# Designing an antibody Fv against a YlmC/YmxH family sporulation protein

The target is a YlmC/YmxH family sporulation protein from Eubacteriales.

Target sequence: MNISMEQLRYKEVVSLADGTRFGYVGDLEVDTDLGQVTALIIPGRPRLLGLLGREPDRTIPWSAVRRFGEDIVLADLPGQRGD

Starting Fv, numbered sequentially along each chain: VH: DVQLQESGPSLVKPSQTLSLTCSVTGDSRNSVMYSWIRKFPGNRLEYMGYVTSFGLTDYNPSLKSRISITRDTSKNQYYLDLNSVTTEDTATYYCANNAFKYWGQGTLVTVSA VL: DIVLTQSPATLSVTPGNSVSLSCRASQSVDYFLHWYQQKSHESPRLLIKYASTRESGIPSRFRGRGRGTRFRLSINSVETEDFGMYFCQQSHDEPFTFGGGTKLEIK

Here is the predicted structure of the unmutated complex.
């Protein structure tokens, strides 16, 4: 199944591990040598109207992506990545 | 925290449909997936399938022609139907949330004539 | 289906000693390998998620390691409450599969 970036932007990424809602897909990482998507990127949100900068982007590795629904992407990783 | 409890008959005859309910209580706002897992005599665990809060399902291919997992979100209940059972379906049945963090206590179902 | 092979099937240990349980996958599961404990008459309890991350409330004597096809669960200084069954489970490919288990028993 093929999916456009425009279709992806309507989808919220949710953790299967703990139900965390990571946010909406904003960008992709692509391996240009292999022509493969390697991650979904969820842009960080502005903090206090942007006056305190913004949260870091969240990278969802493609290996963690499990299912695509109409409004959702299910990912198998915890909402807060352990170090 | 979330509590899960399985309910349904403990004895089912061969060729009938096994129907179980997973009732979910507590704070389930972060529970987005509910799975059925069974444990056979001899301690072998088998993943059966899941349903999500978004209506997506997955079934173990070994059960695909016989299994249905459905939900009633207004009652916070999740249902397992397993058709055409045989004595090989005798097991303890569990429901679990998400990545199997919380499990019900399990219910033993015996399939016997 | 991905087959998970656990060894040994039974491991006898005196409390206070350390043990290591093995789980081998028939093909790579990357880090999508999880460990559960099940004591008699209880439901399974998640111990380790994603190969090495302890679930909240799990004692630090439980440690997971591995990636790809070979994984270990270590229990440093086994306590009497640790006896029971231990299962690995993979979430890399559907259908999810469990290992056959290792019984940890008092020597």

All structures here, and all verdicts on whether binding rises, falls or holds, are computed rather than measured.

## The target's strands and the D76 loop

Step 1. What happens when heavy-chain L56F and N98Q are made together?

Result: Computed binding stays about the same, and the starting design is kept. In CDR-H2, L56 lies against target G69 and L74, and the larger phenylalanine also reaches R67, F68 and I72. In CDR-H3, Q98 keeps target A17 and adds L16, while light-chain Y50 loses target L77. Touching more residues does not necessarily improve a design.

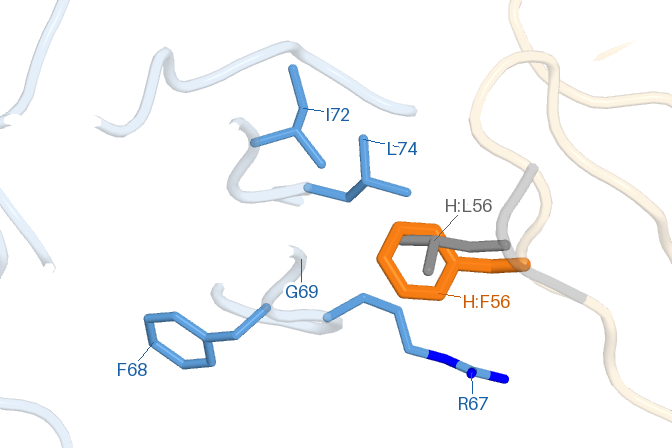
Heavy-chain L56F beside target R67, G69 and L74, with the old side chain gray, the new one orange and target residues blue. Throughout, dashed lines are the polar contacts of just the one model drawn; only those that persist from model to model count as bonds in the text.

Step 2. How do light-chain Y31R and Y50M fare?

Result: They are strongly disfavored by the calculation, which finds no reliable binding arrangement. Y31, in CDR-L1, only grazes target P61. Y50, in CDR-L2, rests against target A17, D76, L77 and P78 and hydrogen-bonds to D76 and the L77 backbone. Methionine has neither ring nor hydroxyl, so it is the likelier cause, though the two replacements are not separated.

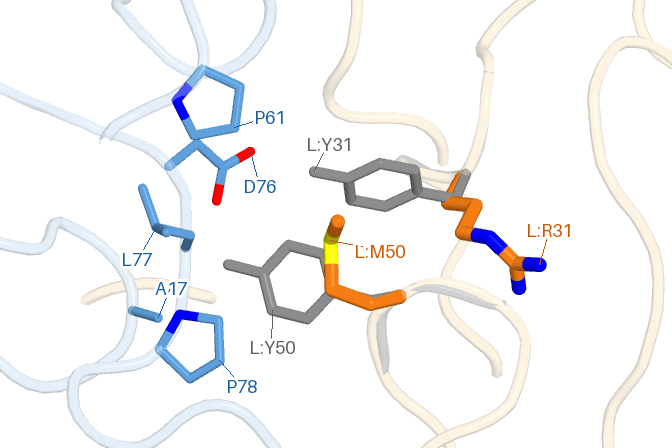
Light-chain Y50M and Y31R, laid onto the earlier pose, near target P61, D76 and P78.

Step 3. What about heavy-chain A99D with light-chain Y50H?

Result: Computed binding goes down sharply, again with no dependable pose. A99, in CDR-H3, sits against target A17, where aspartate may bury a charge. Histidine keeps a ring at light-chain 50 but is probably too short to reproduce the tyrosine's hydrogen bonds. Either could be responsible.

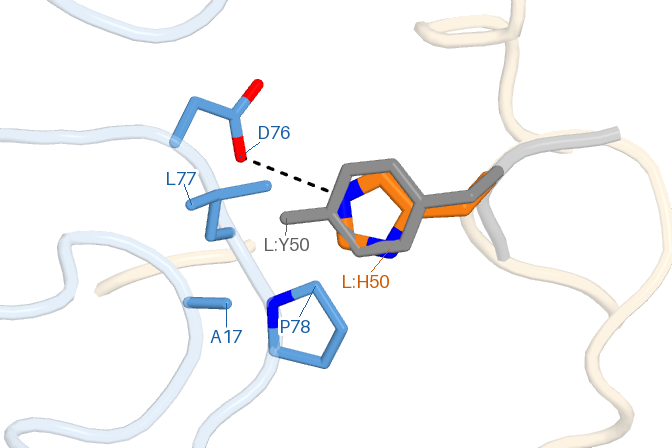
Light-chain Y50H near target A17, D76, L77 and P78.

## CDR-H2 and its neighbours

Step 4. Does heavy-chain L56I, on its own, make a difference?

Result: The modelled interface improves, and this becomes the best design so far. Isoleucine keeps the hydrophobic contact with target L74 and gives up G69, while nearby heavy-chain D58 gains a salt bridge to target R67. Isoleucine is the same size as leucine but branches closer to the backbone, which may settle the loop so that the charges can pair.

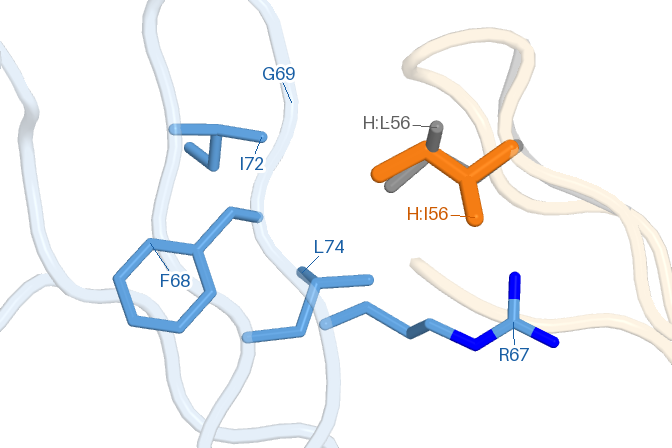
Heavy-chain L56I beside target R67, G69 and L74.

Step 5. What follows from heavy-chain N30L and N98R?

Result: The predicted effect is negative, and no convincing pose emerges. N30, in CDR-H1, lightly brushes target D18 and G19, and N98 lies against A17. Leucine removes a polar group beside this loop, and arginine adds a long charged one. Without a trustworthy structure, the cause remains open.

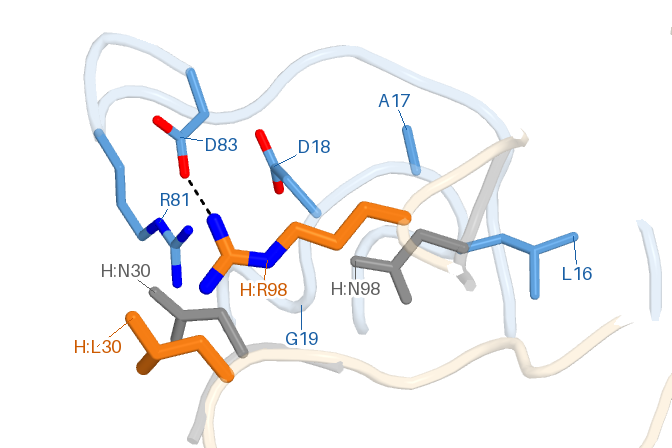
Heavy-chain N98R and N30L near target L16, A17, D18 and G19.

Step 6. What if heavy-chain F54Y and light-chain F96Y each add a hydroxyl to a ring?

Result: The pair comes out ahead in the prediction, and both are carried forward. In CDR-H2, Y54 stays on target I72 and L74 but no longer meets V14 and R21. In CDR-L3, Y96 just reaches target L16, whereas F96 had no stable contact. These shifts do not explain the gain, and neither replacement can take sole credit.

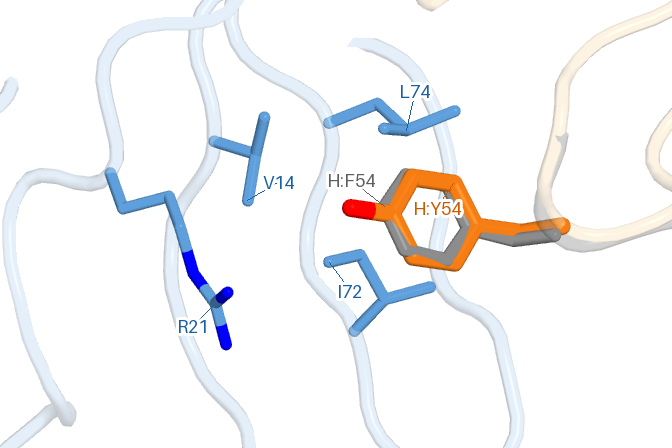
Heavy-chain F54Y with target V14, R21, I72 and L74.

Step 7. How does the design respond to heavy-chain Y50R and Y54D?

Result: It falls far behind in the prediction, with no reliable pose. Heavy-chain Y50, in CDR-H2, initially hydrogen-bonded to target R67 and now only skims it. Arginine here could repel R67, while aspartate at 54 trades the ring covering target I72 and L74 for a small charged group. Both look like poor chemical matches.

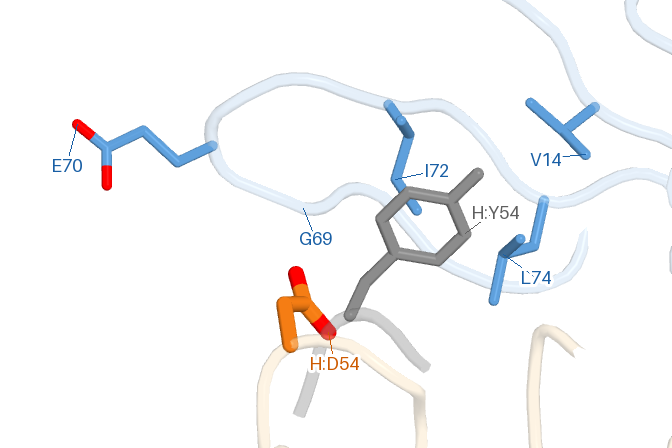
Heavy-chain Y54D near target V14, I72 and L74.

## Around target R67 and D76

Step 8. What comes of combining heavy-chain Y50D and I56V with light-chain F32Y and Y50T?

Result: The modelled interface deteriorates badly, and the Fv sits differently. Heavy-chain D50 forms a salt bridge with target R21, and V56 lies on L16 and D18, away from the R67 and L74 that I56 covers. Light-chain residue 32, in CDR-L1, leaves target S63, A64, R66 and D76 for Y24, and T50 leaves the D76 loop for target Y10. These contacts belong to another pose, so they say little about each replacement at the original site.

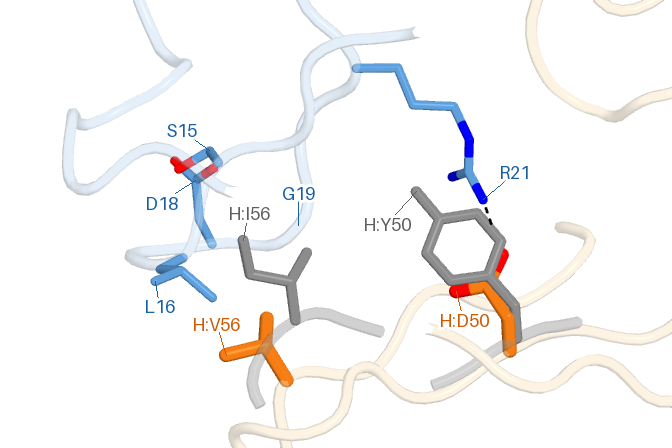
Heavy-chain I56V and Y50D near target L16, D18 and R21, with the old binder laid onto the new pose.

Step 9. What do heavy-chain I56E and D58A do together?

Result: The predicted effect is strongly negative. E56 still touches target R67 but loses L74, and A58 cannot keep the salt bridge to R67. Heavy-chain Y54 also slips off L74. New hydrogen bonds, from heavy-chain Y50 to target R67 and from Y54 to target R21, do not compensate. Moving the acid along the loop apparently sacrifices both the charge pair and the hydrophobic cover.

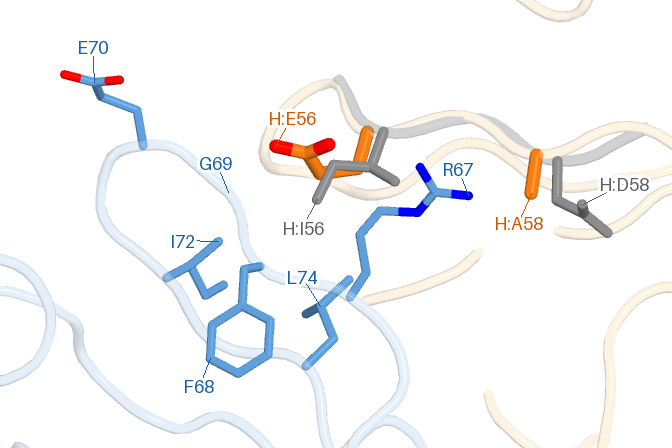
Heavy-chain I56E and D58A beside target R67 and L74.

Step 10. What is the effect of light-chain Y50E alone?

Result: Computed binding goes down steeply, and no credible pose remains. The tyrosine lies against target A17, D76, L77 and P78 and hydrogen-bonds to D76. Glutamate removes the ring and would put a negative charge beside that aspartate. This step isolates the position, and suggests that losing this tyrosine also hurt in steps 2, 3 and 8.

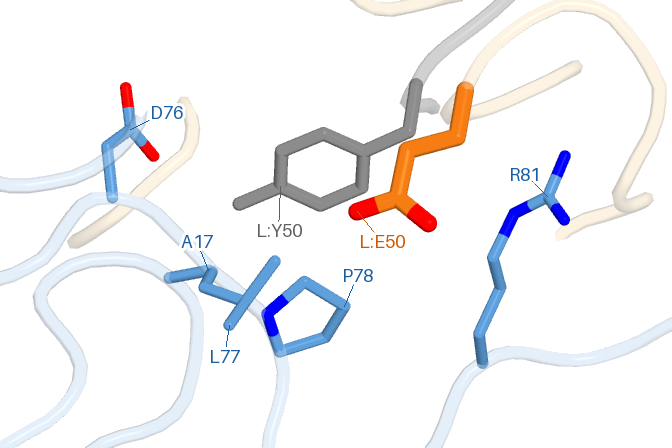
Light-chain Y50E near target A17, D76, L77 and P78.

Step 11. How do heavy-chain Y50H, Y54F and A99G fare alongside light-chain D30S?

Result: The set is disfavored by the calculation. F54 regains target V14 and R21, but G99 only brushes L16 and A17, where alanine sat firmly on A17. Heavy-chain H50 and light-chain S30 lose faint contacts with target R67 and S63, respectively. Heavy-chain V32 also loses target L16, and T57 loses its backbone hydrogen bond to R67. Several small losses may be adding up.

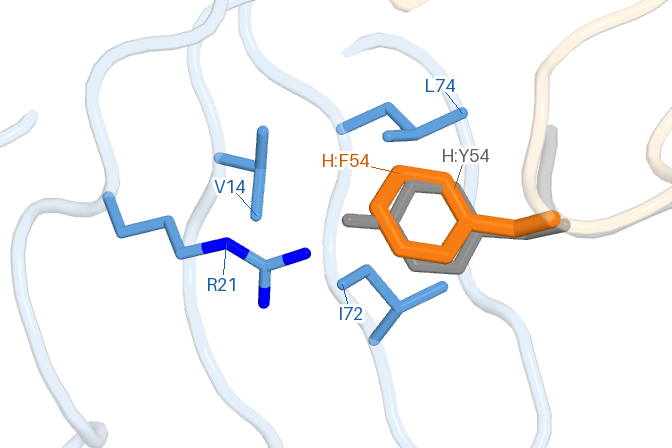
Heavy-chain Y54F with target V14, R21, I72 and L74.

Step 12. Where does heavy-chain Y50L with light-chain F32Y leave the design?

Result: It comes out far behind in the prediction. Light-chain Y32 keeps target D76 and hydrogen-bonds to its backbone, but gives up S63, A64 and R66. Heavy-chain L50 grazes target R67, as the tyrosine did. Nearby, heavy-chain T52 and D58 gain packing against target L74 and R67, yet I56 loses L74 and T57 loses its backbone bond to R67. Both sides of the interface shift, so the blame cannot be divided.

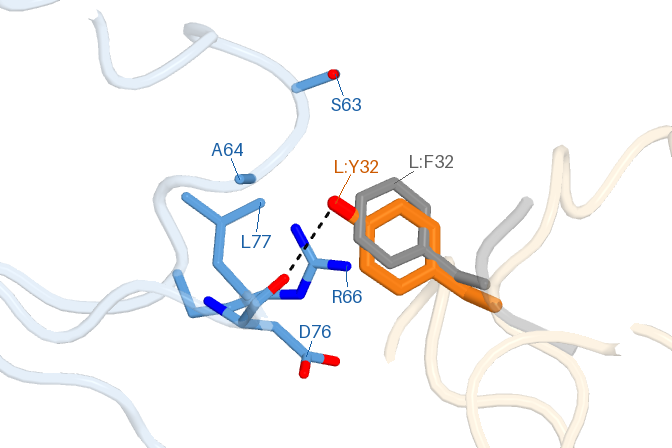
Light-chain F32Y with target S63, A64, R66 and D76.

## CDR-L1, CDR-L3 and the L16–G19 loop

Step 13. What happens with light-chain F32W and H92R?

Result: Computed binding goes up, and both join the best design so far. W32 loses target R66 but holds S63, A64 and D76 and hydrogen-bonds to the D76 backbone. Unlike the tyrosine in step 12, it makes that bond while still covering helical S63 and A64. In CDR-L3, H92 only grazed target R66, and R92 brings a like charge close to it. Tryptophan is thus the more plausible source of the gain, though it is not tested alone.

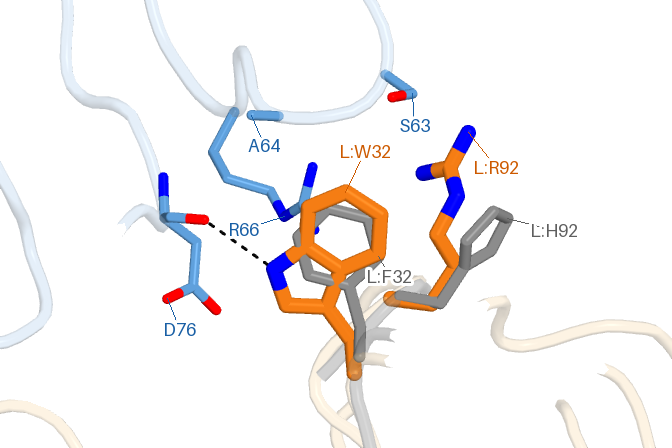
Light-chain F32W and H92R beside target S63, A64, R66 and D76.

Step 14. How about heavy-chain V32I, G55R and N98Y together with light-chain T53E?

Result: The combination is favored by the calculation, and all four are kept. In CDR-H1, the longer I32 adds target V14 to valine's L16 and G19, and heavy-chain N30 gains a backbone-to-backbone hydrogen bond with G19. Residue 98 moves from target A17 to D18. Heavy-chain 55 makes no stable contact before or after. Light-chain E53, in CDR-L2, newly brushes target P78 and G79, and light-chain Y31 settles against P78. A closer fit around the L16–G19 loop may help, but the credit belongs to the set.

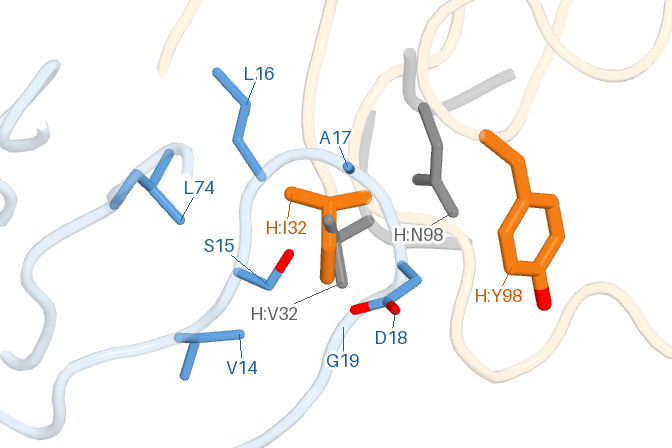
Heavy-chain V32I and N98Y with target V14, L16, D18 and G19.

Step 15. What does light-chain Y96W do by itself?

Result: The modelled interface deteriorates, so Y96 stays. Tryptophan loses the tyrosine's slight contact with target L16. Heavy-chain D58 gains packing against target R67, but heavy-chain Y54 loses L74 and light-chain Y31 loses P78. Position 96 typically lies where the two antibody chains meet, so extra bulk may nudge loops on both.

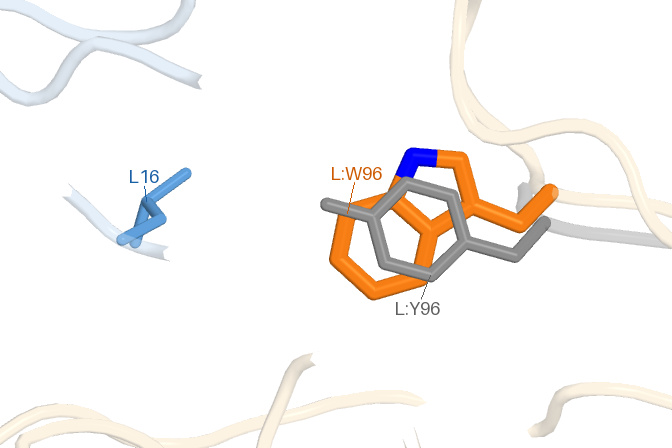
Light-chain Y96W near target L16.

Step 16. What is the outcome of heavy-chain Y50N and I56Y?

Result: Computed binding goes down by a wide margin. N50 loses light contacts with target L16 and R67. Y56 hydrogen-bonds to the target F68 backbone and touches G69, but abandons R67 and L74. Heavy-chain T57 loses its bond to R67 and I32 loses target V14, while Y98 trades target D18 for L16, A17 and a hydrogen bond to D76. Bulk at 56 is unlikely to be the whole explanation, since phenylalanine was tolerated in step 1.

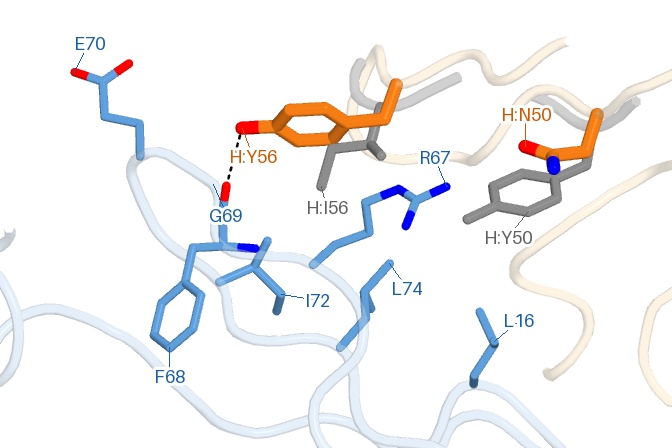
Heavy-chain I56Y and Y50N near target L16, R67, F68, G69 and L74.

## The interface as a whole

The overall best design comes from step 14. It has a confidently modelled interface and comes out far ahead of the start in the prediction. It carries heavy-chain V32I, F54Y, G55R, L56I and N98Y, and light-chain F32W, T53E, H92R and F96Y.

Final sequences: VH: DVQLQESGPSLVKPSQTLSLTCSVTGDSRNSIMYSWIRKFPGNRLEYMGYVTSYRITDYNPSLKSRISITRDTSKNQYYLDLNSVTTEDTATYYCANYAFKYWGQGTLVTVSA VL: DIVLTQSPATLSVTPGNSVSLSCRASQSVDYWLHWYQQKSHESPRLLIKYASERESGIPSRFRGRGRGTRFRLSINSVETEDFGMYFCQQSRDEPYTFGGGTKLEIK

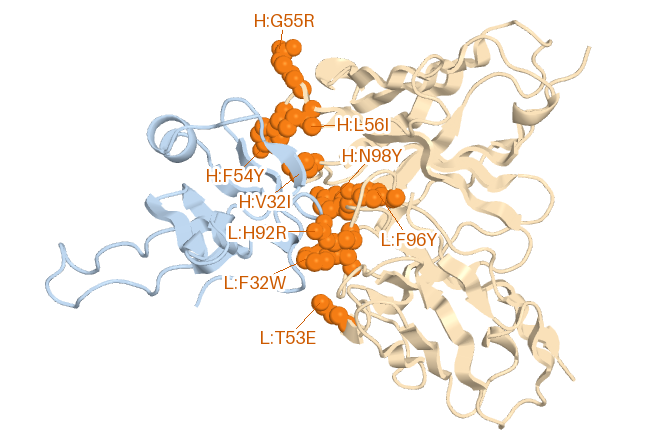
The final complex, with the target pale blue, the binder pale orange and side chains that differ from the start as orange spheres.

Around target D76, the predictions favor aromatic side chains that also donate hydrogen bonds: tyrosine at light-chain 50 and, with less direct evidence, tryptophan at light-chain 32. Light-chain S91 also bonds to D76.

Target R67 is best met by acids at heavy-chain 58 and light-chain 94, plus the backbone of heavy-chain T57. The neighbouring I72 and L74 call for hydrophobic cover, from a ring at heavy-chain 54 and isoleucine at 56. Along target V14 to G19, the favored design uses nonpolar heavy-chain I32, M33 and A99, with Y98 against D18.

The predictions argue against an acid at light-chain 50 and tryptophan at light-chain 96. Charges at heavy-chain 54, 56 or 99 and any replacement of heavy-chain Y50 also look risky, although these were only tried alongside other changes. New hydrogen bonds appear to be worth little when they cost the contacts with target R67 and L74.